Scientist: The starting design is a 93-residue minibinder: SKREVKRIIREAIRVLRRIARENPEAAREIRRFIRKLERLLREIDAGASELEVASKALDVALAAAVNLGSPELEEILHDAQQIYDELKAEANN

Its target is the C-terminal domain-containing protein of the bacterial chromosomal replication initiator DnaA: MPDIFHAVDSVFGNDPTLARVLKIYLCRQHTVEKLKVIGTNFGISASAVSHACKRVTDRIRINSKLRKKIEKINKKLNRSRSKT

The two are predicted to dock like this:
């Protein structure tokens, strides 16, 4: 998870409120952790994690700037993880 | 409906005001959320789309719930999601 948090902050550091929501989403996408475990890391319920993921997914569908920034983060994470 | 969107926004503001009173260290951040929600109430009264206002309100509720970790804000998030889903389904008829 720390590599995910760093990657999000590198792209969304100027909007920490949005960055936190995106960290939750990307943890869901890039780890095998259960929703409850992700929620514990952020002090929220598993249900709130699910809502965050649904909302980000919907926003990516309609917001090309957000989608492209998320794709950039995904490329960073995939390169880092494949090197590991 | 417009009435349901305004109700959930007002409920969110009420909860946020209480949290700000209880947590003075977070009050500045919480007031930013409140100002965004108050702006949305003005927008819907001025004729803005119910679906667009509900979408923006949902984004504010999500950010607040995630950053503040409040069970009450999570309930508001759940309710706001349901209202948005209903409006989206109606728009897609």
């Amino acid at each position: 998870m720390p590599d995910i948090f760093h990657a999000v902050d590198s792209v969304f550091g100027n909007d920490p409120t949005l960055a936190r929501v995106l960290k939750i989403y990307l943890c869901r996408q890039h780890t095998v952790e259960k929703l409850k475990v992700i929620g514990t890391n952020f002090g929220i319920s598993a249900s709130a994690v699910s809502h965050a993921c649904k909302r980000v997914t919907d926003r990516i569908r309609i917001n090309s700037k957000l989608r492209k920034k998320i794709e950039k983060i995904n490329k960073k994470l995939n390169r880092s993880r494949s090197k590991t | 409906s417009k009435r349901e969107v305004k109700r959930i926004i007002r409920e969110a503001i009420r909860v946020l005001r209480r949290i700000a009173r209880e947590n003075p260290e977070a009050a500045r951040e919480i007031r930013r959320f409140i100002r965004k929600l108050e702006r949305l109430l003005r927008e819907i009264d001025a004729g803005a789309s119910e679906l667009e206002v509900a979408s923006k309100a949902l984004d504010v509720a999500l950010a607040a719930a995630v950053n503040l970790g409040s069970p009450e804000l999570e309930e508001i998030l759940h309710d706001a999601q349901q209202i948005y889903d209903e409006l989206k389904a109606e728009a897609n008829n």

How does the binder sit?

Colleague: All structures and binding effects here are computed, so they could be mistaken. On the binder's third helix, S55, L58 and D59 surround target R55, while L62 and V66 cover a patch formed by target V21, I24 and A52. On its fourth helix, E74 hydrogen-bonds to target S45, L77 and Q81 lie against target H51, and D85 pairs with target K54. From the second helix, F33 reaches target T17.

Scientist: In the first trial, how does the binder mutation D59→S change predicted affinity?

Colleague: Predicted affinity falls. D59 forms salt bridges with target R55 and R59, and a neutral serine probably cannot replace that attraction. The variant has no reliable docking, and the starting design remains the running best.

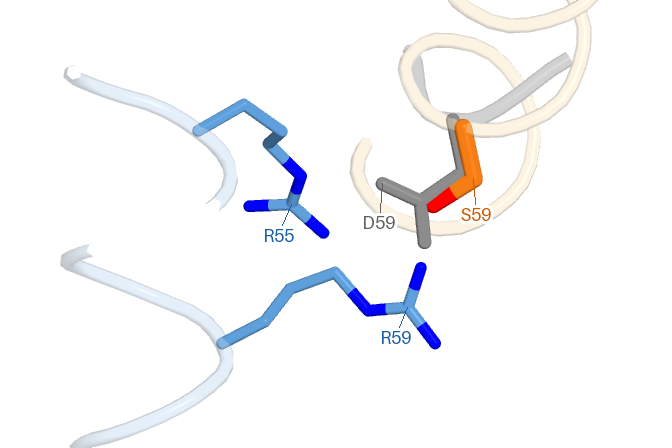
D59→S laid onto the earlier pose near target R55 and R59, with the old side chain gray, the new one orange and target residues blue. Throughout, dashed lines are the polar contacts of just the one model drawn; the text follows the consensus of the predictions, so the two can differ.

Scientist: What consequence do F33→V, E74→I and H78→K together have for binding?

Colleague: Binding is predicted to weaken, so they are dropped. Isoleucine cannot make E74's side-chain hydrogen bonds to target S45, valine shortens F33's reach toward target T17, and lysine adds positive charge near target H51. The pose is uncertain, and no single mutation can be blamed.

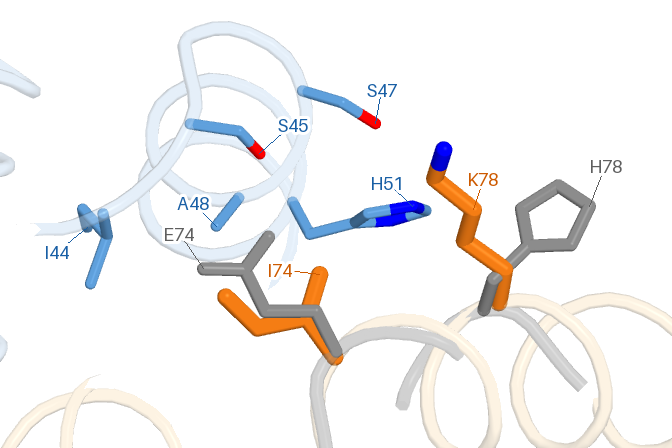
E74→I and H78→K overlaid on the earlier pose, near target S45, A48 and H51.

Scientist: How would D59→E change engagement with the target?

Colleague: It weakens modelled engagement and is not kept. Glutamate preserves the charge but adds a methylene, which may misplace the carboxylate relative to target R55 and R59 in this design. Without a dependable pose, that is a guess.

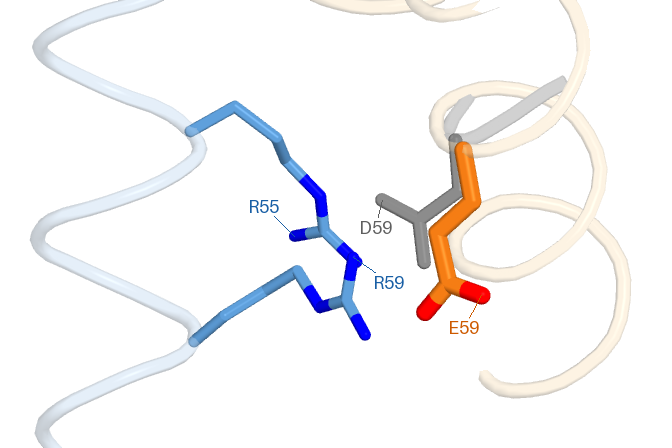
D59→E placed on the earlier pose beside target R55 and R59.

Scientist: Does combining L62→K, A63→L and D85→T impair binding?

Colleague: Yes, predicted binding suffers, and the running best stands. L62 nestles among target V21, A52 and R55, where a positive lysine seems ill suited. However, A63→L also adds bulk near target T17 and V21, and D85→T removes the charge that pairs with target K54. No clear pose emerges to help separate these effects.

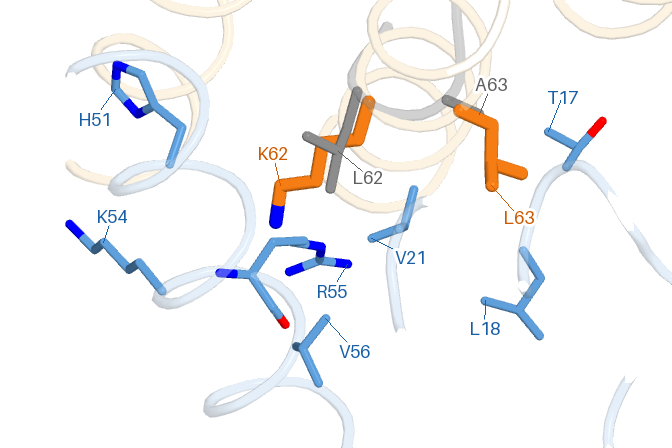
L62→K and A63→L laid onto the earlier pose, near target T17, V21 and R55.

Scientist: Describe the change in predicted affinity from L58→A.

Colleague: It rises, making this the new running best. Alanine still touches target R55, as leucine does. Binder Q81 gains a hydrogen bond to that arginine and E74 meets target I44, though N67 loses contact with target R20. The smaller side chain may give R55 room to settle between the binder's helices.

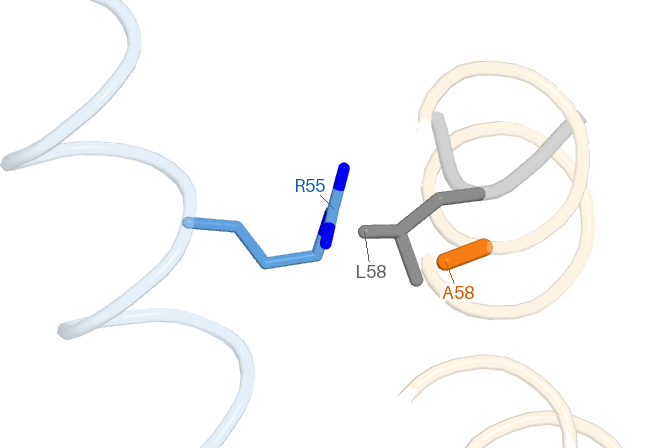
L58→A beside target R55.

Scientist: With A58 in place, what does D59→E do to binding?

Colleague: Expected binding becomes weaker, so aspartate stays. D59 bridges to both target R55 and R59, whereas glutamate holds only R59. Binder A58 also loses contact with R55, suggesting a looser hold on that arginine.

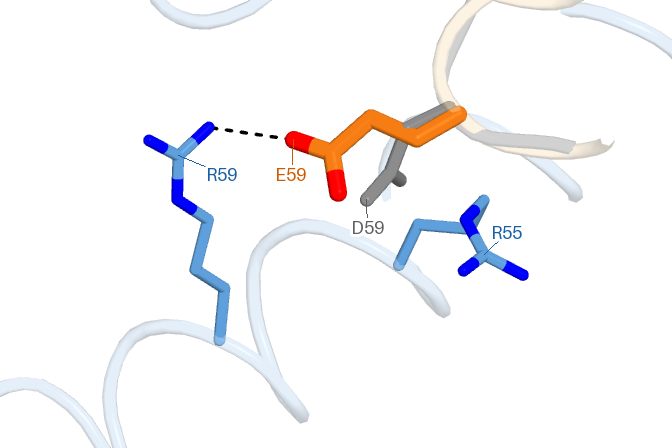
D59→E with target R55 and R59.

Scientist: How would H78→L affect engagement?

Colleague: It weakens predicted engagement and is set aside. H78 only grazes target H51, and the variant cannot be placed with confidence, so the contacts explain little. A polar side chain may suit this edge better than leucine.

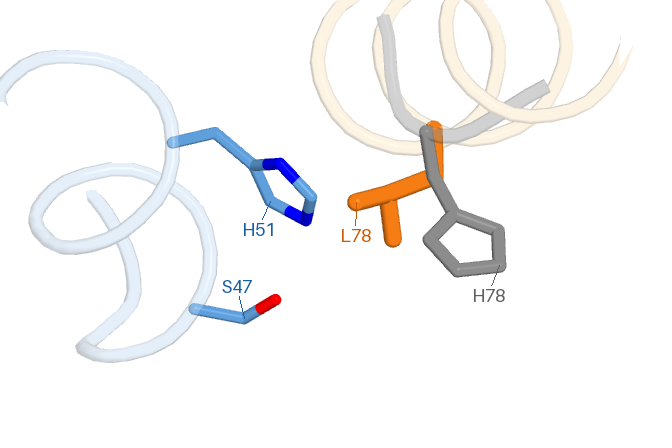
H78→L near target S47 and H51.

Scientist: Does A65→V impair binding?

Colleague: No, it improves predicted binding and joins the running best. Alanine only just reaches target I44, while valine rests against it, plausibly burying more nonpolar surface. Around target T17, binder N67 gains a hydrogen bond and F33 loses contact.

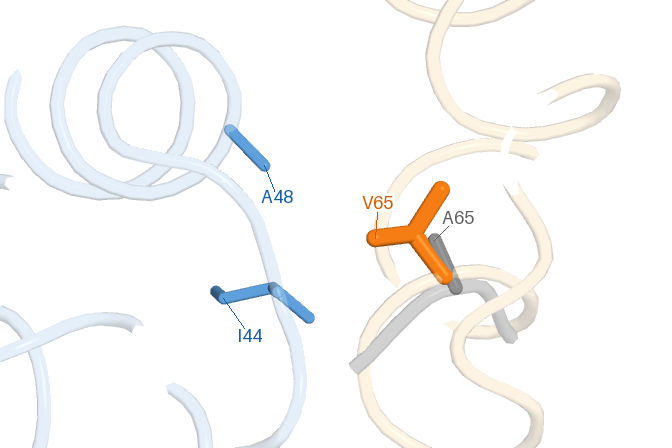
A65→V near target I44 and A48.

Scientist: What happens to predicted affinity with A58→L, V66→Q and E74→Y?

Colleague: It falls sharply, and none is retained. The trial restores bulk beside target R55, puts a polar glutamine against target V21 and I24, and replaces the carboxylate at target S45 with an aromatic ring. Each could contribute, and the variant's placement is unresolved.

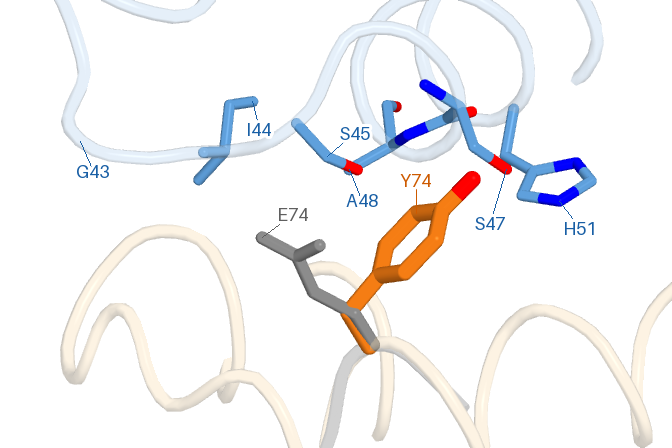
E74→Y overlaid on the earlier pose, near target I44, S45 and A48.

Scientist: What consequence does D59→E have now that the binder carries both A58 and V65?

Colleague: Computed binding becomes much weaker, and the running best is unchanged. Here D59 pairs with target R55, while the glutamate variant yields no trustworthy pose. The contacts do not explain why the penalty is so large.

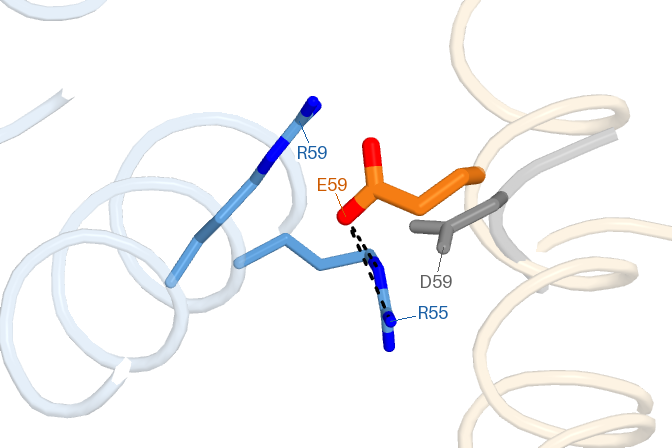
D59→E next to target R55 and R59.

Scientist: How would S55→D change engagement?

Colleague: It strengthens modelled engagement and is carried forward. The backbone hydrogen bond to target R55 persists, and the serine's side-chain hydrogen bond gives way to a salt bridge. Added negative charge beside the arginine probably outweighs the loss of a salt bridge that the previous running best has between binder K88 and target D58.

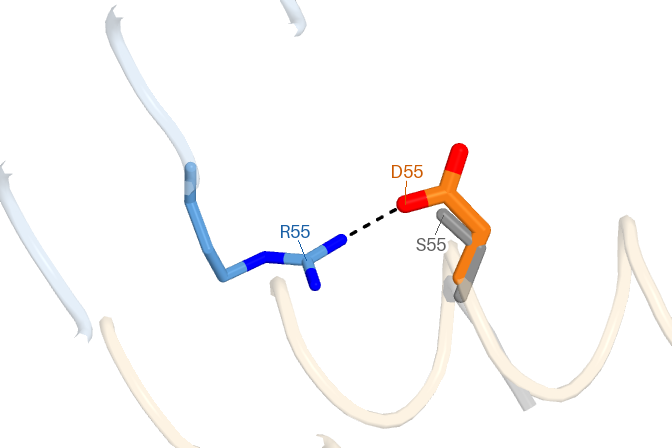
S55→D facing target R55.

Scientist: Do L62→R, Q81→M and Y84→L impair binding?

Colleague: Yes, severely in the prediction, so all are discarded. Arginine brings positive charge into L62's largely nonpolar seat beside target R55. Methionine gives up Q81's hydrogen bond to R55, and Y84 only skims target R55 and D58 to begin with. With no settled pose, their separate effects are unknown.

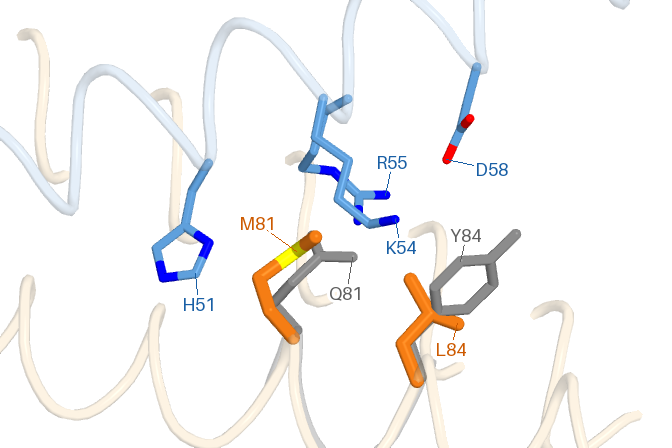
Q81→M and Y84→L placed on the earlier pose, near target H51, R55 and D58.

Scientist: Describe the effect of D45→E on predicted affinity.

Colleague: It holds about steady, and the running best keeps aspartate. This position on the binder's second helix makes no lasting target contact with either acid.

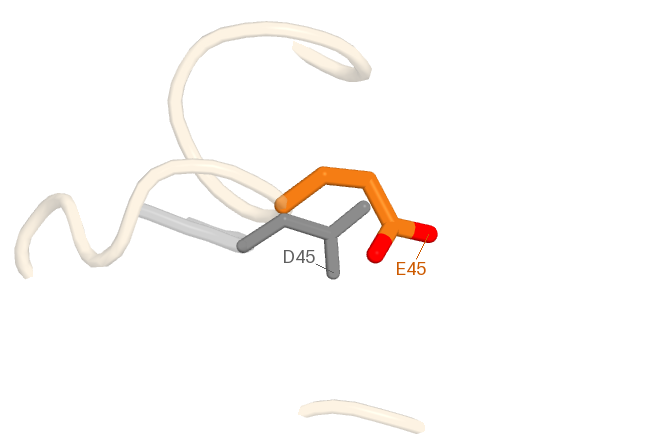
D45→E, with no target residue close enough to draw.

Scientist: What consequence does Q82→V have?

Colleague: Essentially none for predicted binding, so it is not adopted here. Although position 82 lies on the binder's fourth helix, neither glutamine nor valine consistently touches the target.

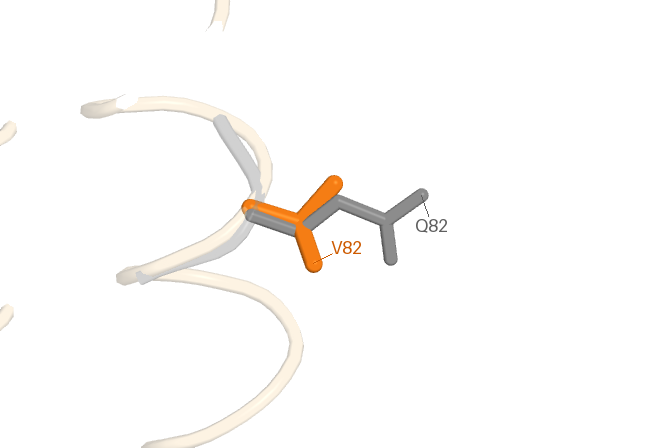
Q82→V, with no target residue near enough to show.

Scientist: How would D59→E, Q82→V and I83→L together change engagement?

Colleague: They strengthen predicted engagement and become the running best. The contacts do not show why: E59 keeps the salt bridge to target R55 but loses the one to target R59, A58 slips off R55, and V82 and L83 make no steady target contact. D59→E alone scores worse in earlier designs, all lacking D55, so its neighbours may matter. Q82→V alone is neutral and I83→L is untested alone, so the credit belongs to the combination.

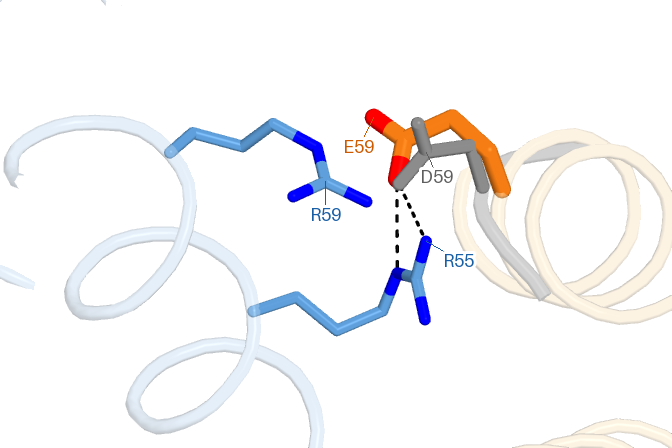
D59→E alongside target R55 and R59.

Scientist: Do V66→A, E74→Y and K88→D impair binding?

Colleague: Yes, expected binding is greatly impaired, and they are left out. Alanine offers less surface than V66 to target R20 and V21, and tyrosine probably disrupts E74's hydrogen bonds to target S45. K88 has no regular target partner at this stage. The docking is unreliable, and the cause cannot be narrowed to one mutation.

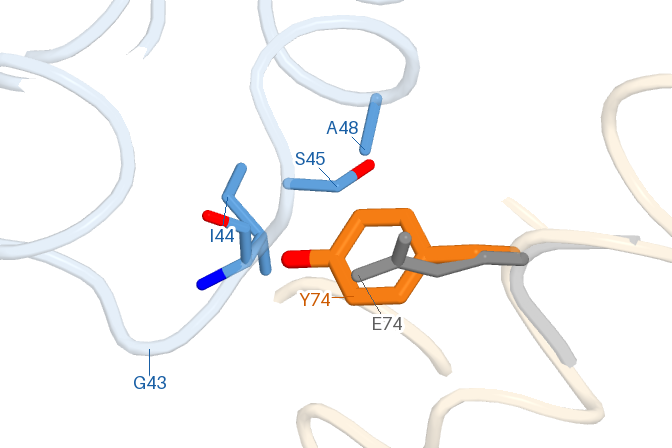
E74→Y laid onto the earlier pose, beside target G43, I44, S45 and A48.

Scientist: How does predicted affinity respond to D45→E, E59→D and Q81→F?

Colleague: It drops steeply, and the running best stays. D59 regains target R59 alongside R55, and E45 stays clear of the target. F81 lies against target H51 and R55 but lacks glutamine's hydrogen bond to R55. The hydrogen bonds from binder N67 to target T17 and binder H78 to target H51 also vanish. Q81→F is a plausible cause, though this trial does not isolate it.

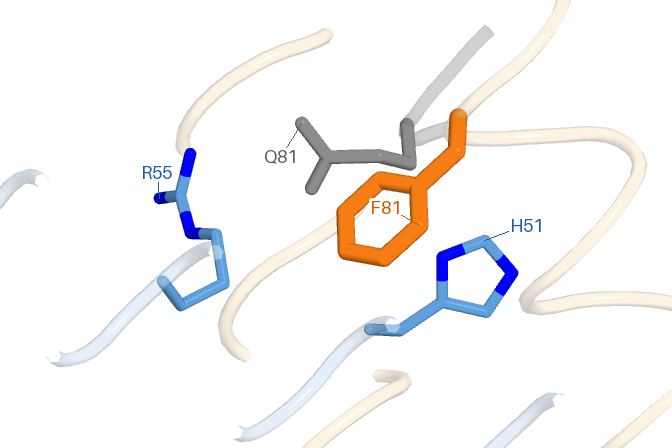
Q81→F with target H51 and R55.

Scientist: What does L62→A do to binding?

Colleague: Predicted binding becomes far weaker, so leucine remains. L62 fills the space among target V21, A52 and R55. Alanine probably leaves a cavity in the middle of the interface, and no convincing pose is found.

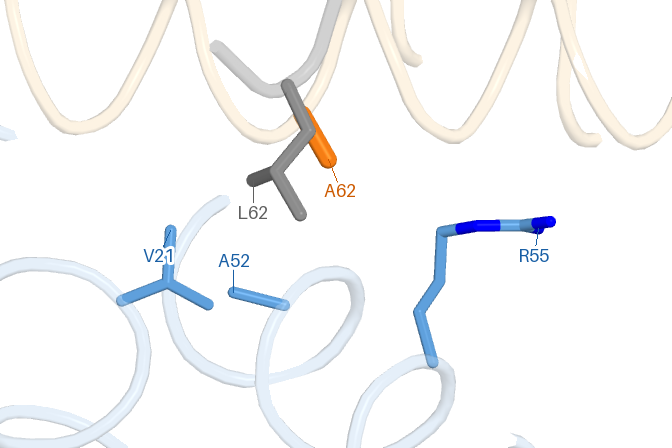
L62→A amid target V21, A52 and R55.

Scientist: How would E59→W change engagement?

Colleague: It greatly weakens modelled engagement and is not taken up. Tryptophan spreads over target R55, V56 and R59 but forfeits the salt bridge to R55. Binder E74 also loses target I44, and H78 its hydrogen bond to target H51. Extra surface apparently cannot replace the charge, and the bulk may shift the binder.

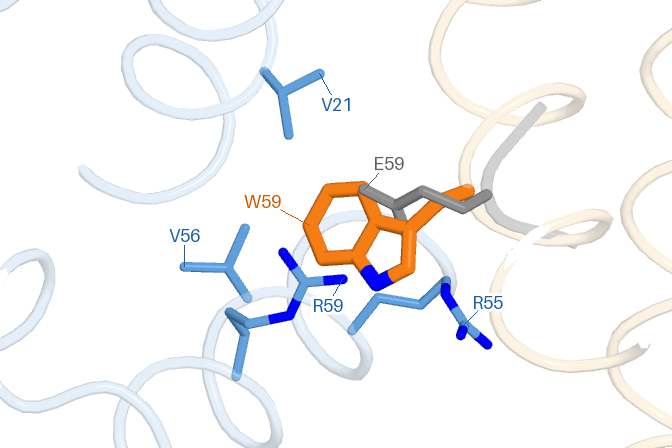
E59→W among target V21, R55, V56 and R59.

Scientist: Which design comes out best overall?

Colleague: The one carrying S55→D, L58→A, D59→E, A65→V, Q82→V and I83→L. It is predicted to bind far better than the start, with a confidently modelled interface.

Its sequence is: SKREVKRIIREAIRVLRRIARENPEAAREIRRFIRKLERLLREIDAGASELEVADKAAEVALAAVVNLGSPELEEILHDAQVLYDELKAEANN

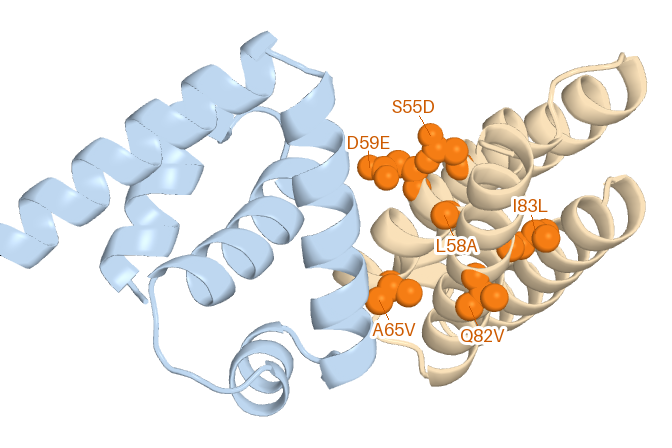
The final complex, with the target pale blue, the binder pale orange and side chains that differ from the start as orange spheres.

Scientist: What does this target want from a binder?

Colleague: The predictions favor acidic side chains at binder positions 55 and 59, facing the target's arginines, with a small residue at 58. In the final design, D55 pairs with target R55 and R59, and E59 with R55. Whether aspartate or glutamate suits position 59 appears to depend on the rest of the binder.

They also favor a well-filled nonpolar centre: leucine at 62 against target V21 and A52, valine at 65 against target I44, and valine at 66 against target R20 and V21. Around it, the best design keeps hydrogen bonds from N67 to target T17, E74 to target S45, H78 to target H51 and Q81 to target R55, with L77 resting on H51. Support for V66, E74 and Q81 comes from contacts and combined mutations, while N67 and L77 are never varied.

The predictions argue against serine or tryptophan at 59, alanine at 62 and leucine at 78. More tentatively, they disfavor positive charge at 62 and replacing the polar groups at 74 and 81 with hydrophobic or aromatic ones.